Side-chain replacements in a minibinder against a Campylobacter chaperone

The target was a TorD/DmsD family molecular chaperone from Campylobacter.

Target sequence: MKAEDLDFYLVCRFYIYKSFYLLFLEPINNSNMHSLNNEYIARSCSDSDDKFKMSRYGEFLAWLLNRAINDEFLSDLQSEYTKLFVGPHKLIAPPWQSVYASQDETLFTRSTLEVRAKYAKYGLKATKYLSEADDHLAFELNFMLYLAGLINENLDLRRSAIQDSIDFLDDDLLSWIESFIQRLVSYPSIYIGQTAIYLKDFLQNDRKFLNDILKT

Starting binder, 72 residues: MKKRKRYKLFLTPEEREIAEKYGAKPESSSPPADGPALYSFSEEDLEEATEEELNSIYGSSALVRIDEEEEE

Structure prediction before any mutation:
Amino acid sequence: MKAEDLDFYLVCRFYIYKSFYLLFLEPINNSNMHSLNNEYIARSCSDSDDKFKMSRYGEFLAWLLNRAINDEFLSDLQSEYTKLFVGPHKLIAPPWQSVYASQDETLFTRSTLEVRAKYAKYGLKATKYLSEADDHLAFELNFMLYLAGLINENLDLRRSAIQDSIDFLDDDLLSWIESFIQRLVSYPSIYIGQTAIYLKDFLQNDRKFLNDILKT
Amino acid sequence: MKKRKRYKLFLTPEEREIAEKYGAKPESSSPPADGPALYSFSEEDLEEATEEELNSIYGSSALVRIDEEEEE
Repeated sequence: MKAEDLDFYLVCRFYIYKSFYLLFLEPINNSNMHSLNNEYIARSCSDSDDKFKMSRYGEFLAWLLNRAINDEFLSDLQSEYTKLFVGPHKLIAPPWQSVYASQDETLFTRSTLEVRAKYAKYGLKATKYLSEADDHLAFELNFMLYLAGLINENLDLRRSAIQDSIDFLDDDLLSWIESFIQRLVSYPSIYIGQTAIYLKDFLQNDRKFLNDILKT
Repeated sequence: MKKRKRYKLFLTPEEREIAEKYGAKPESSSPPADGPALYSFSEEDLEEATEEELNSIYGSSALVRIDEEEEE
């Protein structure tokens, strides 16, 4: 693969991670709809389909954002997110790795400490504006997003950050995403169930892509 | 010697336009036009930003890189 072709895919994967991060961080709102309507996100999904297979996700995202212009539909999306991930009732598919790593489904377990240590290797800390446990799906996606930026920009750290990305995919994100989806699809959802399915597919394709890079 | 925290995020071209209004600087001398670039800023740099501008830059970032650097 030529260096320019590699750089193109490295930028694309950053934008695809950003789109998933934004979708799982908080309910869709006017601010993040603007960020998600980024032409680079749309082009990344379509133009890197040969590596990441995200053209249909890109179409799905475009459909979602176009429908969300309607205030009533937007309110329905926000209600779905709140019911699934915030409360106040018991969550069907809690978005923390530790819930799926232990039989008693408790927060702040061993996996929480392990991901915090992985973040700390790169000087990353939870912001003072968020109080979620460190193993929340959005935090784990934010870590991959940071590493994607680093892999794109810093040639000295590229190969080690790729290895850390593969390890995090294997040990963390991919270790619980299927169990998360299995719980999530028991709930009739407008968009979150399908988004999670696209996310799993992307993570698997990214893992293959990153491994292929390390072979060269 | 006083130490300050520097906050670092990979910003898209749109995000960096807002951040640069408040003194954020690229770590690289030649940030890519279409891709993300690592930007550095302080808490003081963003004190005068509106809530909408903060949301555009942070994106309600769950994680941020924090380095300690000596003042000038």

All structures and effects on binding described here were computed predictions, not measurements.

The first mutant changed the binder's Glu15 to Gly, Ser61 to His and Ile66 to Val, and its predicted binding was weaker than the starting design's. Glu15, in the first helix, had formed a salt bridge with target Lys18, which glycine could not replace. In the third strand, valine kept a backbone hydrogen bond but lost isoleucine's contact with target Lys125. Loop residue 61 shifted its backbone bond from target Thr127 to Tyr21.

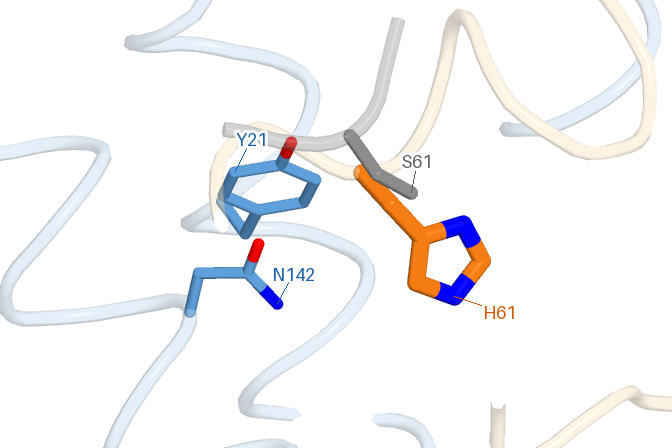
Ser61 to His near target Tyr21 and Asn142, with the old side chain in gray, the new one in orange and target residues in blue. In every panel, a dashed line is a polar contact in that particular model; a bond that most other predictions lack is treated as absent in the text.

Ala62 to Ile, applied to the starting binder, yielded equivalent predicted binding. This loop residue lay against the target's Tyr21, Phe139 and Asn142 and bonded backbone to backbone with its Thr127. Isoleucine kept those contacts and reached target Leu25, Tyr129, Leu130 and Ala138, so the site apparently accepted hydrophobic bulk without rewarding it.

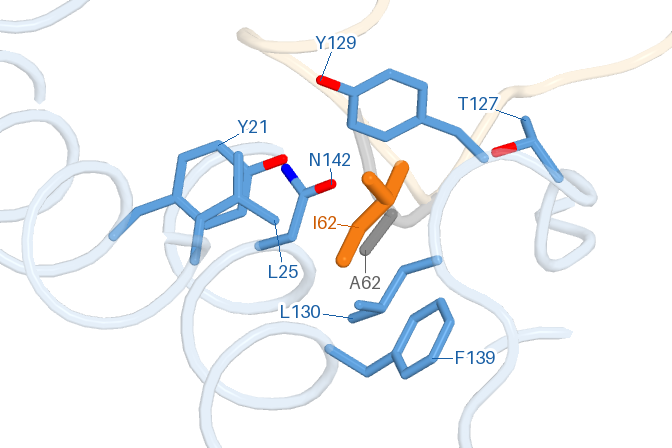
Ala62 to Ile among target Tyr21, Leu25, Thr127, Phe139 and Asn142.

In a word, the prediction for Ala62 to His was neutral. Histidine gave up the contacts with target Tyr21, Phe139 and Asn142 but held on to Thr127. The backbone pairing there, common to all three residues, perhaps mattered more than side-chain packing.

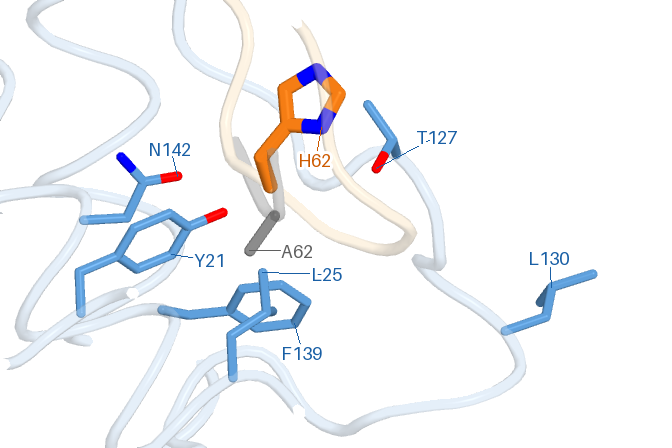
Ala62 to His with target Tyr21, Thr127, Phe139 and Asn142.

Engineered into the running best, Phe10 to Leu, Glu14 to Asp and Gly35 to Ala greatly loosened predicted binding. Phe10, in the first strand, had rested on the target's Phe14, Tyr146, Gly149, Leu150 and Glu153. Leucine reached only Tyr146 and Gly149, suggesting that this patch needed a broad ring. The shorter Asp14 lost a hydrogen bond from the first helix to target His34, while Ala35, in a loop, gained packing on target Val11.

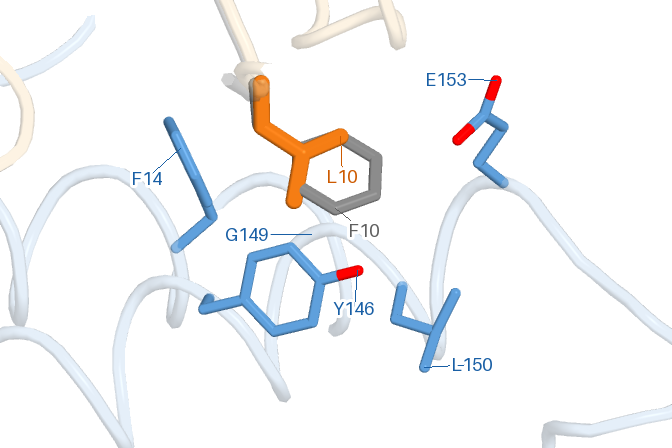
Phe10 to Leu against target Phe14, Tyr146, Gly149, Leu150 and Glu153.

One would have expected the mutant with Ser28 to Arg, Asp34 to Leu and Gly35 to Ile, all in loops, to bind about as tightly as the running best. Arginine hydrogen-bonded to the backbone of target Glu153, and isoleucine packed against target Val11. Leucine lost aspartate's backbone bond to target Tyr15 and most of its contact with Tyr40. Gains and losses may have cancelled.

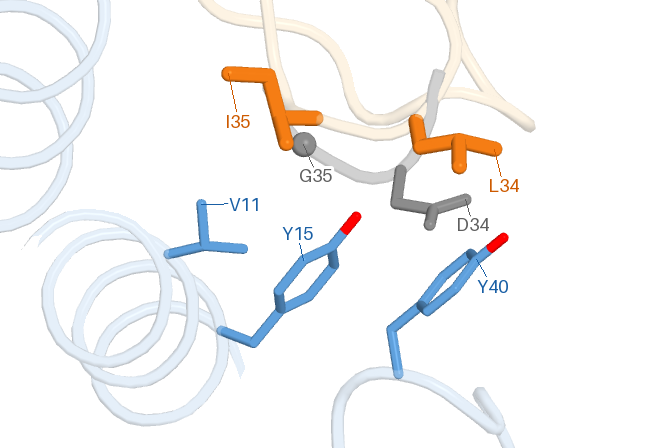
Asp34 to Leu and Gly35 to Ile near target Val11, Tyr15 and Tyr40.

Asp34 to Phe, Leu38 to Lys and Ala62 to Gln, set against the running best, were predicted to bind far more weakly. The replaced positions kept most of their contacts, including the backbone bond from residue 38, in the second strand, to target Glu153. Elsewhere, binder Leu63 left target Phe139, and binder Ser61 and Arg65 each lost a hydrogen bond. These changes hardly explained so large a drop.

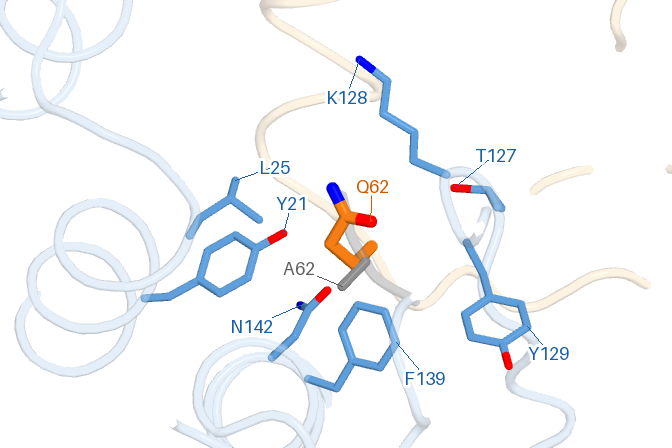
Ala62 to Gln among target Tyr21, Leu25, Thr127, Phe139 and Asn142.

Phe10 to Tyr yielded a binder predicted to match the running best. Tyrosine covered the same target residues as phenylalanine, consistent with the ring doing the work and the hydroxyl being merely tolerated.

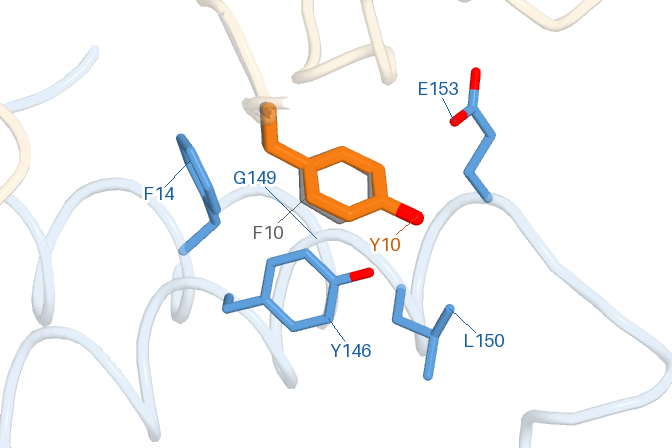
Phe10 to Tyr against target Phe14, Tyr146, Gly149, Leu150 and Glu153.

The predicted verdict on Phe10 to Leu, Ala62 to Tyr and Arg65 to Gly was much worse. Leucine again covered only part of its patch, and glycine removed the third strand's hydrogen bond and packing with target Tyr146. Tyr62 kept its backbone bonds and leaned on target Leu25, Lys128 and Phe139. Stripping two contacts from around target Tyr146's face, the ring's breadth and the arginine's reach, was a plausible cause.

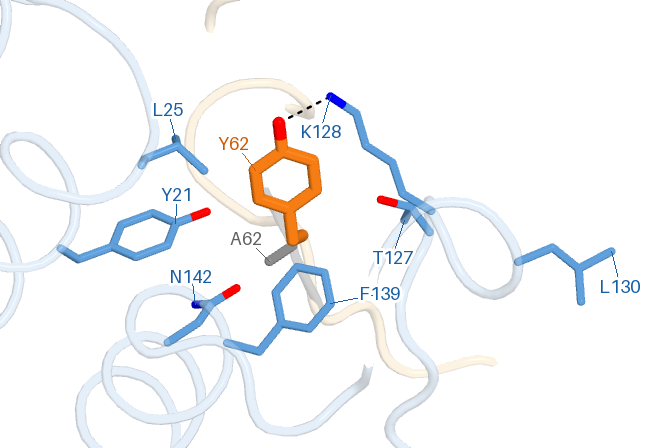
Ala62 to Tyr among target Tyr21, Leu25, Thr127, Lys128 and Phe139.

Introduced together, Asp34 to Met, Pro36 to Gln and Ala62 to Leu loosened modelled binding. Methionine stayed on target Tyr40 but lost the backbone bond to Tyr15. Glutamine traded proline's contact with target Val11 for Gly149 and Asn152, and Leu62 spread onto target Leu25, Lys128 and Ala138. Losing proline's stiffness in the loop may have outweighed the added contacts.

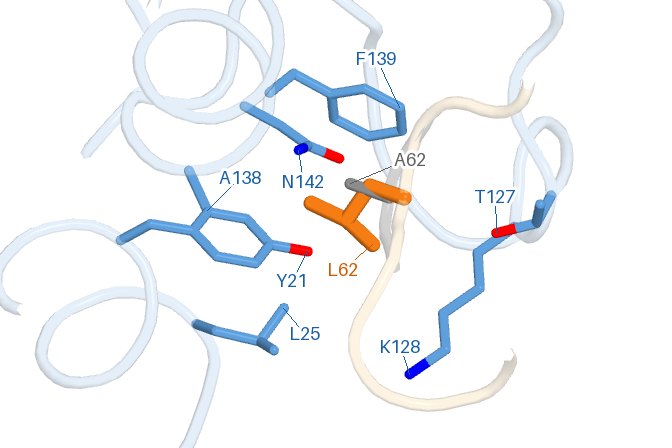
Ala62 to Leu among target Tyr21, Leu25, Lys128, Ala138 and Phe139.

The mutant carrying Pro36 to Leu, Val64 to Ala and Arg65 to Met was expected to bind much more weakly. Leu36 exchanged target Val11 for Asn152. In the third strand, Ala64 no longer reached target Thr127, and Met65 lay on target Tyr146 without a hydrogen bond. Binder Asp34 and Ile66 also lost backbone bonds, suggesting that both loop and strand had shifted.

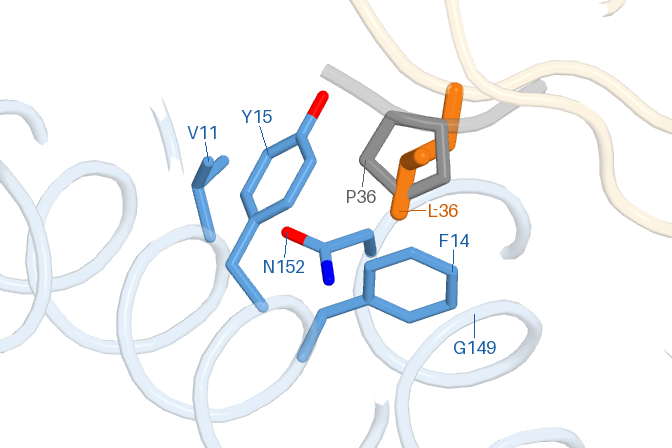
Pro36 to Leu near target Val11, Phe14 and Asn152.

With Ser28 to Lys, Tyr58 to Trp and Ser60 to Ala, predicted binding was stronger than that of the running best. Tyr58, in the second helix, had made no lasting contact, whereas the larger indole lay on target Thr127 and Tyr129. Lys28 packed against target Glu153, a suitable partner for its positive charge. Residue 60 moved its backbone bond from target Tyr21 to Lys18, and binder Gly59 took up Tyr21. No replacement could be credited alone, and all three were carried forward.

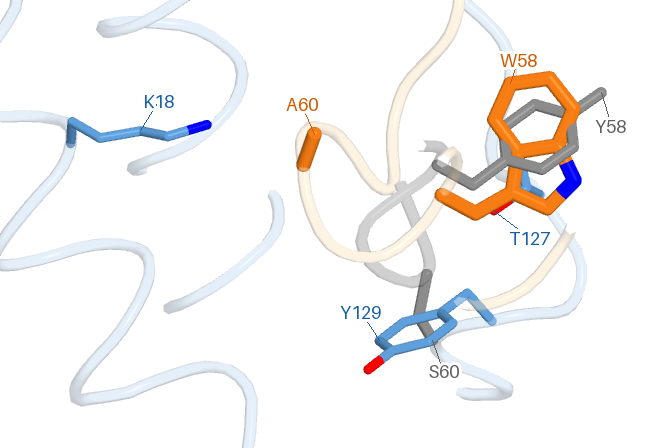
Ser60 to Ala and Tyr58 to Trp near target Lys18, Thr127 and Tyr129, with the old binder laid onto the new pose.

Pro36 to Thr, Leu38 to Lys and Trp58 to Ser, applied to this new binder, yielded far looser predicted binding. Thr36 still touched target Phe14 and Lys38 gained a hydrogen bond to target Tyr146, but serine lost all of tryptophan's packing. Binder Asp34 and Ala60 lost backbone bonds too. The missing indole was a likely contributor, though the other two positions had also been changed in earlier weak mutants.

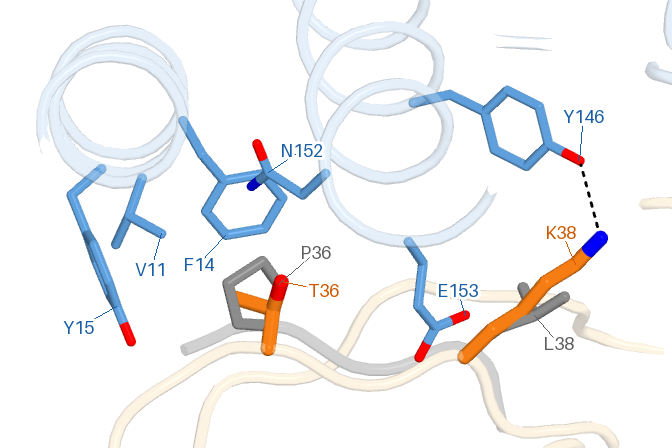
Pro36 to Thr and Leu38 to Lys near target Phe14, Tyr146 and Glu153.

Summed up in a word, Ser61 to Ala, Ala62 to Glu and Arg65 to His were predicted to be worse. Ala61 lacked the hydroxyl for the hydrogen bond that serine now made to target Asn142. Glu62 brought a charge against the hydrophobic target residues Leu25 and Phe139, probably a poor match, and His65 left target Tyr146 for Gly123.

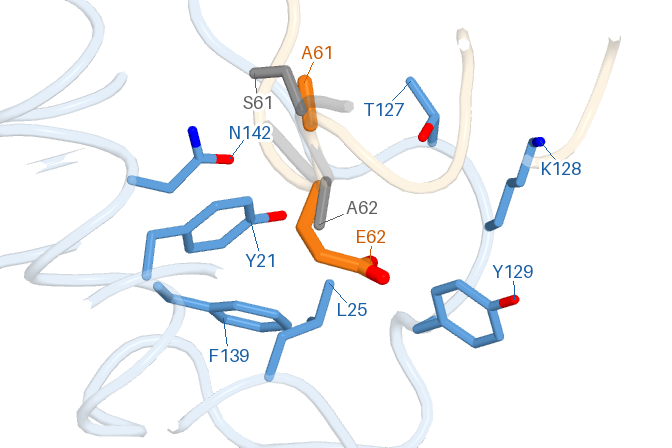
Ala62 to Glu and Ser61 to Ala near target Tyr21, Leu25, Phe139 and Asn142.

Built into the running best, Phe10 to Lys, Thr12 to Leu and Arg65 to Ile weakened predicted binding. Lysine formed a salt bridge with target Glu153 but abandoned the rest of the ring's patch, and Ile65 only grazed target Tyr146. Leu12, in a loop, added target Lys18 to its contact with Tyr15. The new contacts apparently could not repay the lost packing.

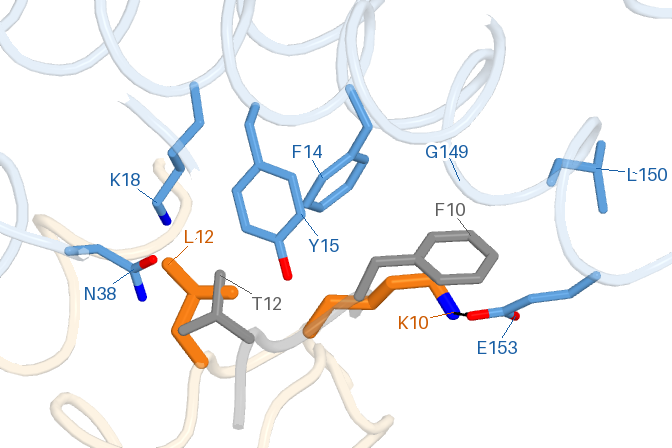
Phe10 to Lys and Thr12 to Leu near target Phe14, Tyr15, Lys18 and Glu153.

The Ala19 to Val mutant was expected to bind more tightly, and it became the running best. Neither residue, in the first helix, made steady contact with the target, so the contacts did not explain the gain. Binder Arg65 even lost its hydrogen bond to target Tyr146, while still packing there.

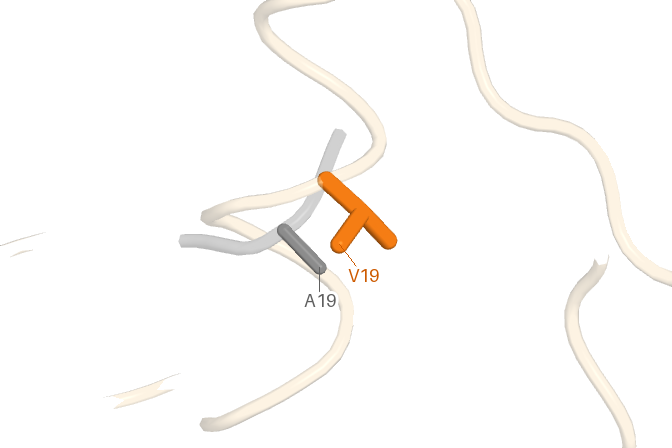
Ala19 to Val, with no target residue close enough to be drawn.

Compared with that design, Thr12 to Val, Ala60 to Phe and Arg65 to His gave weaker predicted binding. Valine widened its contacts to target Phe14 and Lys18. Phenylalanine reached target Leu22 and Ser35 but may have displaced the second helix, since binder Trp58 left target Thr127 and binder Gly59 and Ser61 lost hydrogen bonds. His65 again left target Tyr146.

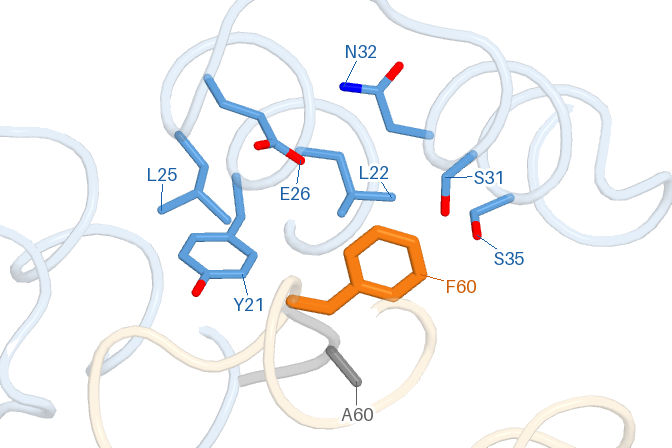
Ala60 to Phe near target Tyr21, Leu22 and Ser35.

The best design overall carried Ala19 to Val, Ser28 to Lys, Tyr58 to Trp and Ser60 to Ala. It had a confidently modelled interface and was predicted to bind more tightly than the start.

Final binder: MKKRKRYKLFLTPEEREIVEKYGAKPEKSSPPADGPALYSFSEEDLEEATEEELNSIWGASALVRIDEEEEE

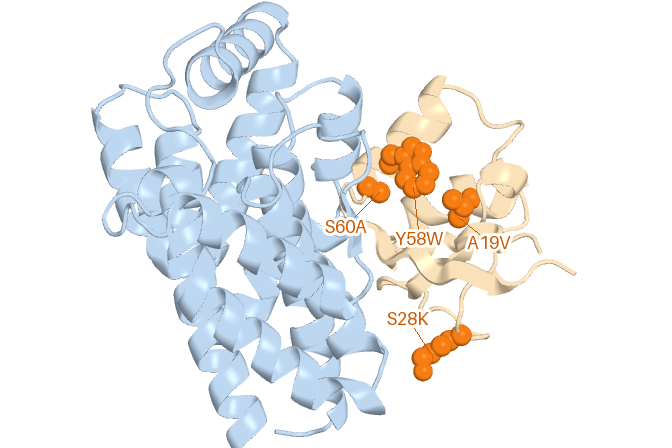
The final complex, with the target in pale blue, the binder in pale orange and side chains that differ from the start as orange spheres.

The predictions favored an aromatic ring, Phe or Tyr, at binder position 10, over the target's Phe14, Tyr146, Gly149 and Leu150. They also favored backbone pairing of binder residues 62 to 66 with target residues 123 to 127, with the hydrophobic Leu63, never varied, among target Tyr119, Phe139 and Phe143. The best design added Trp58 on target Thr127 and Tyr129, a small residue at 60, Lys28 beside target Glu153 and, for unclear reasons, Val19. Position 62 accepted Ala, Ile or His without gain. The changes to avoid, although seen only in combinations, were removing the ring at 10, replacing Pro36 or Arg65, putting lysine at 38 and shrinking Trp58.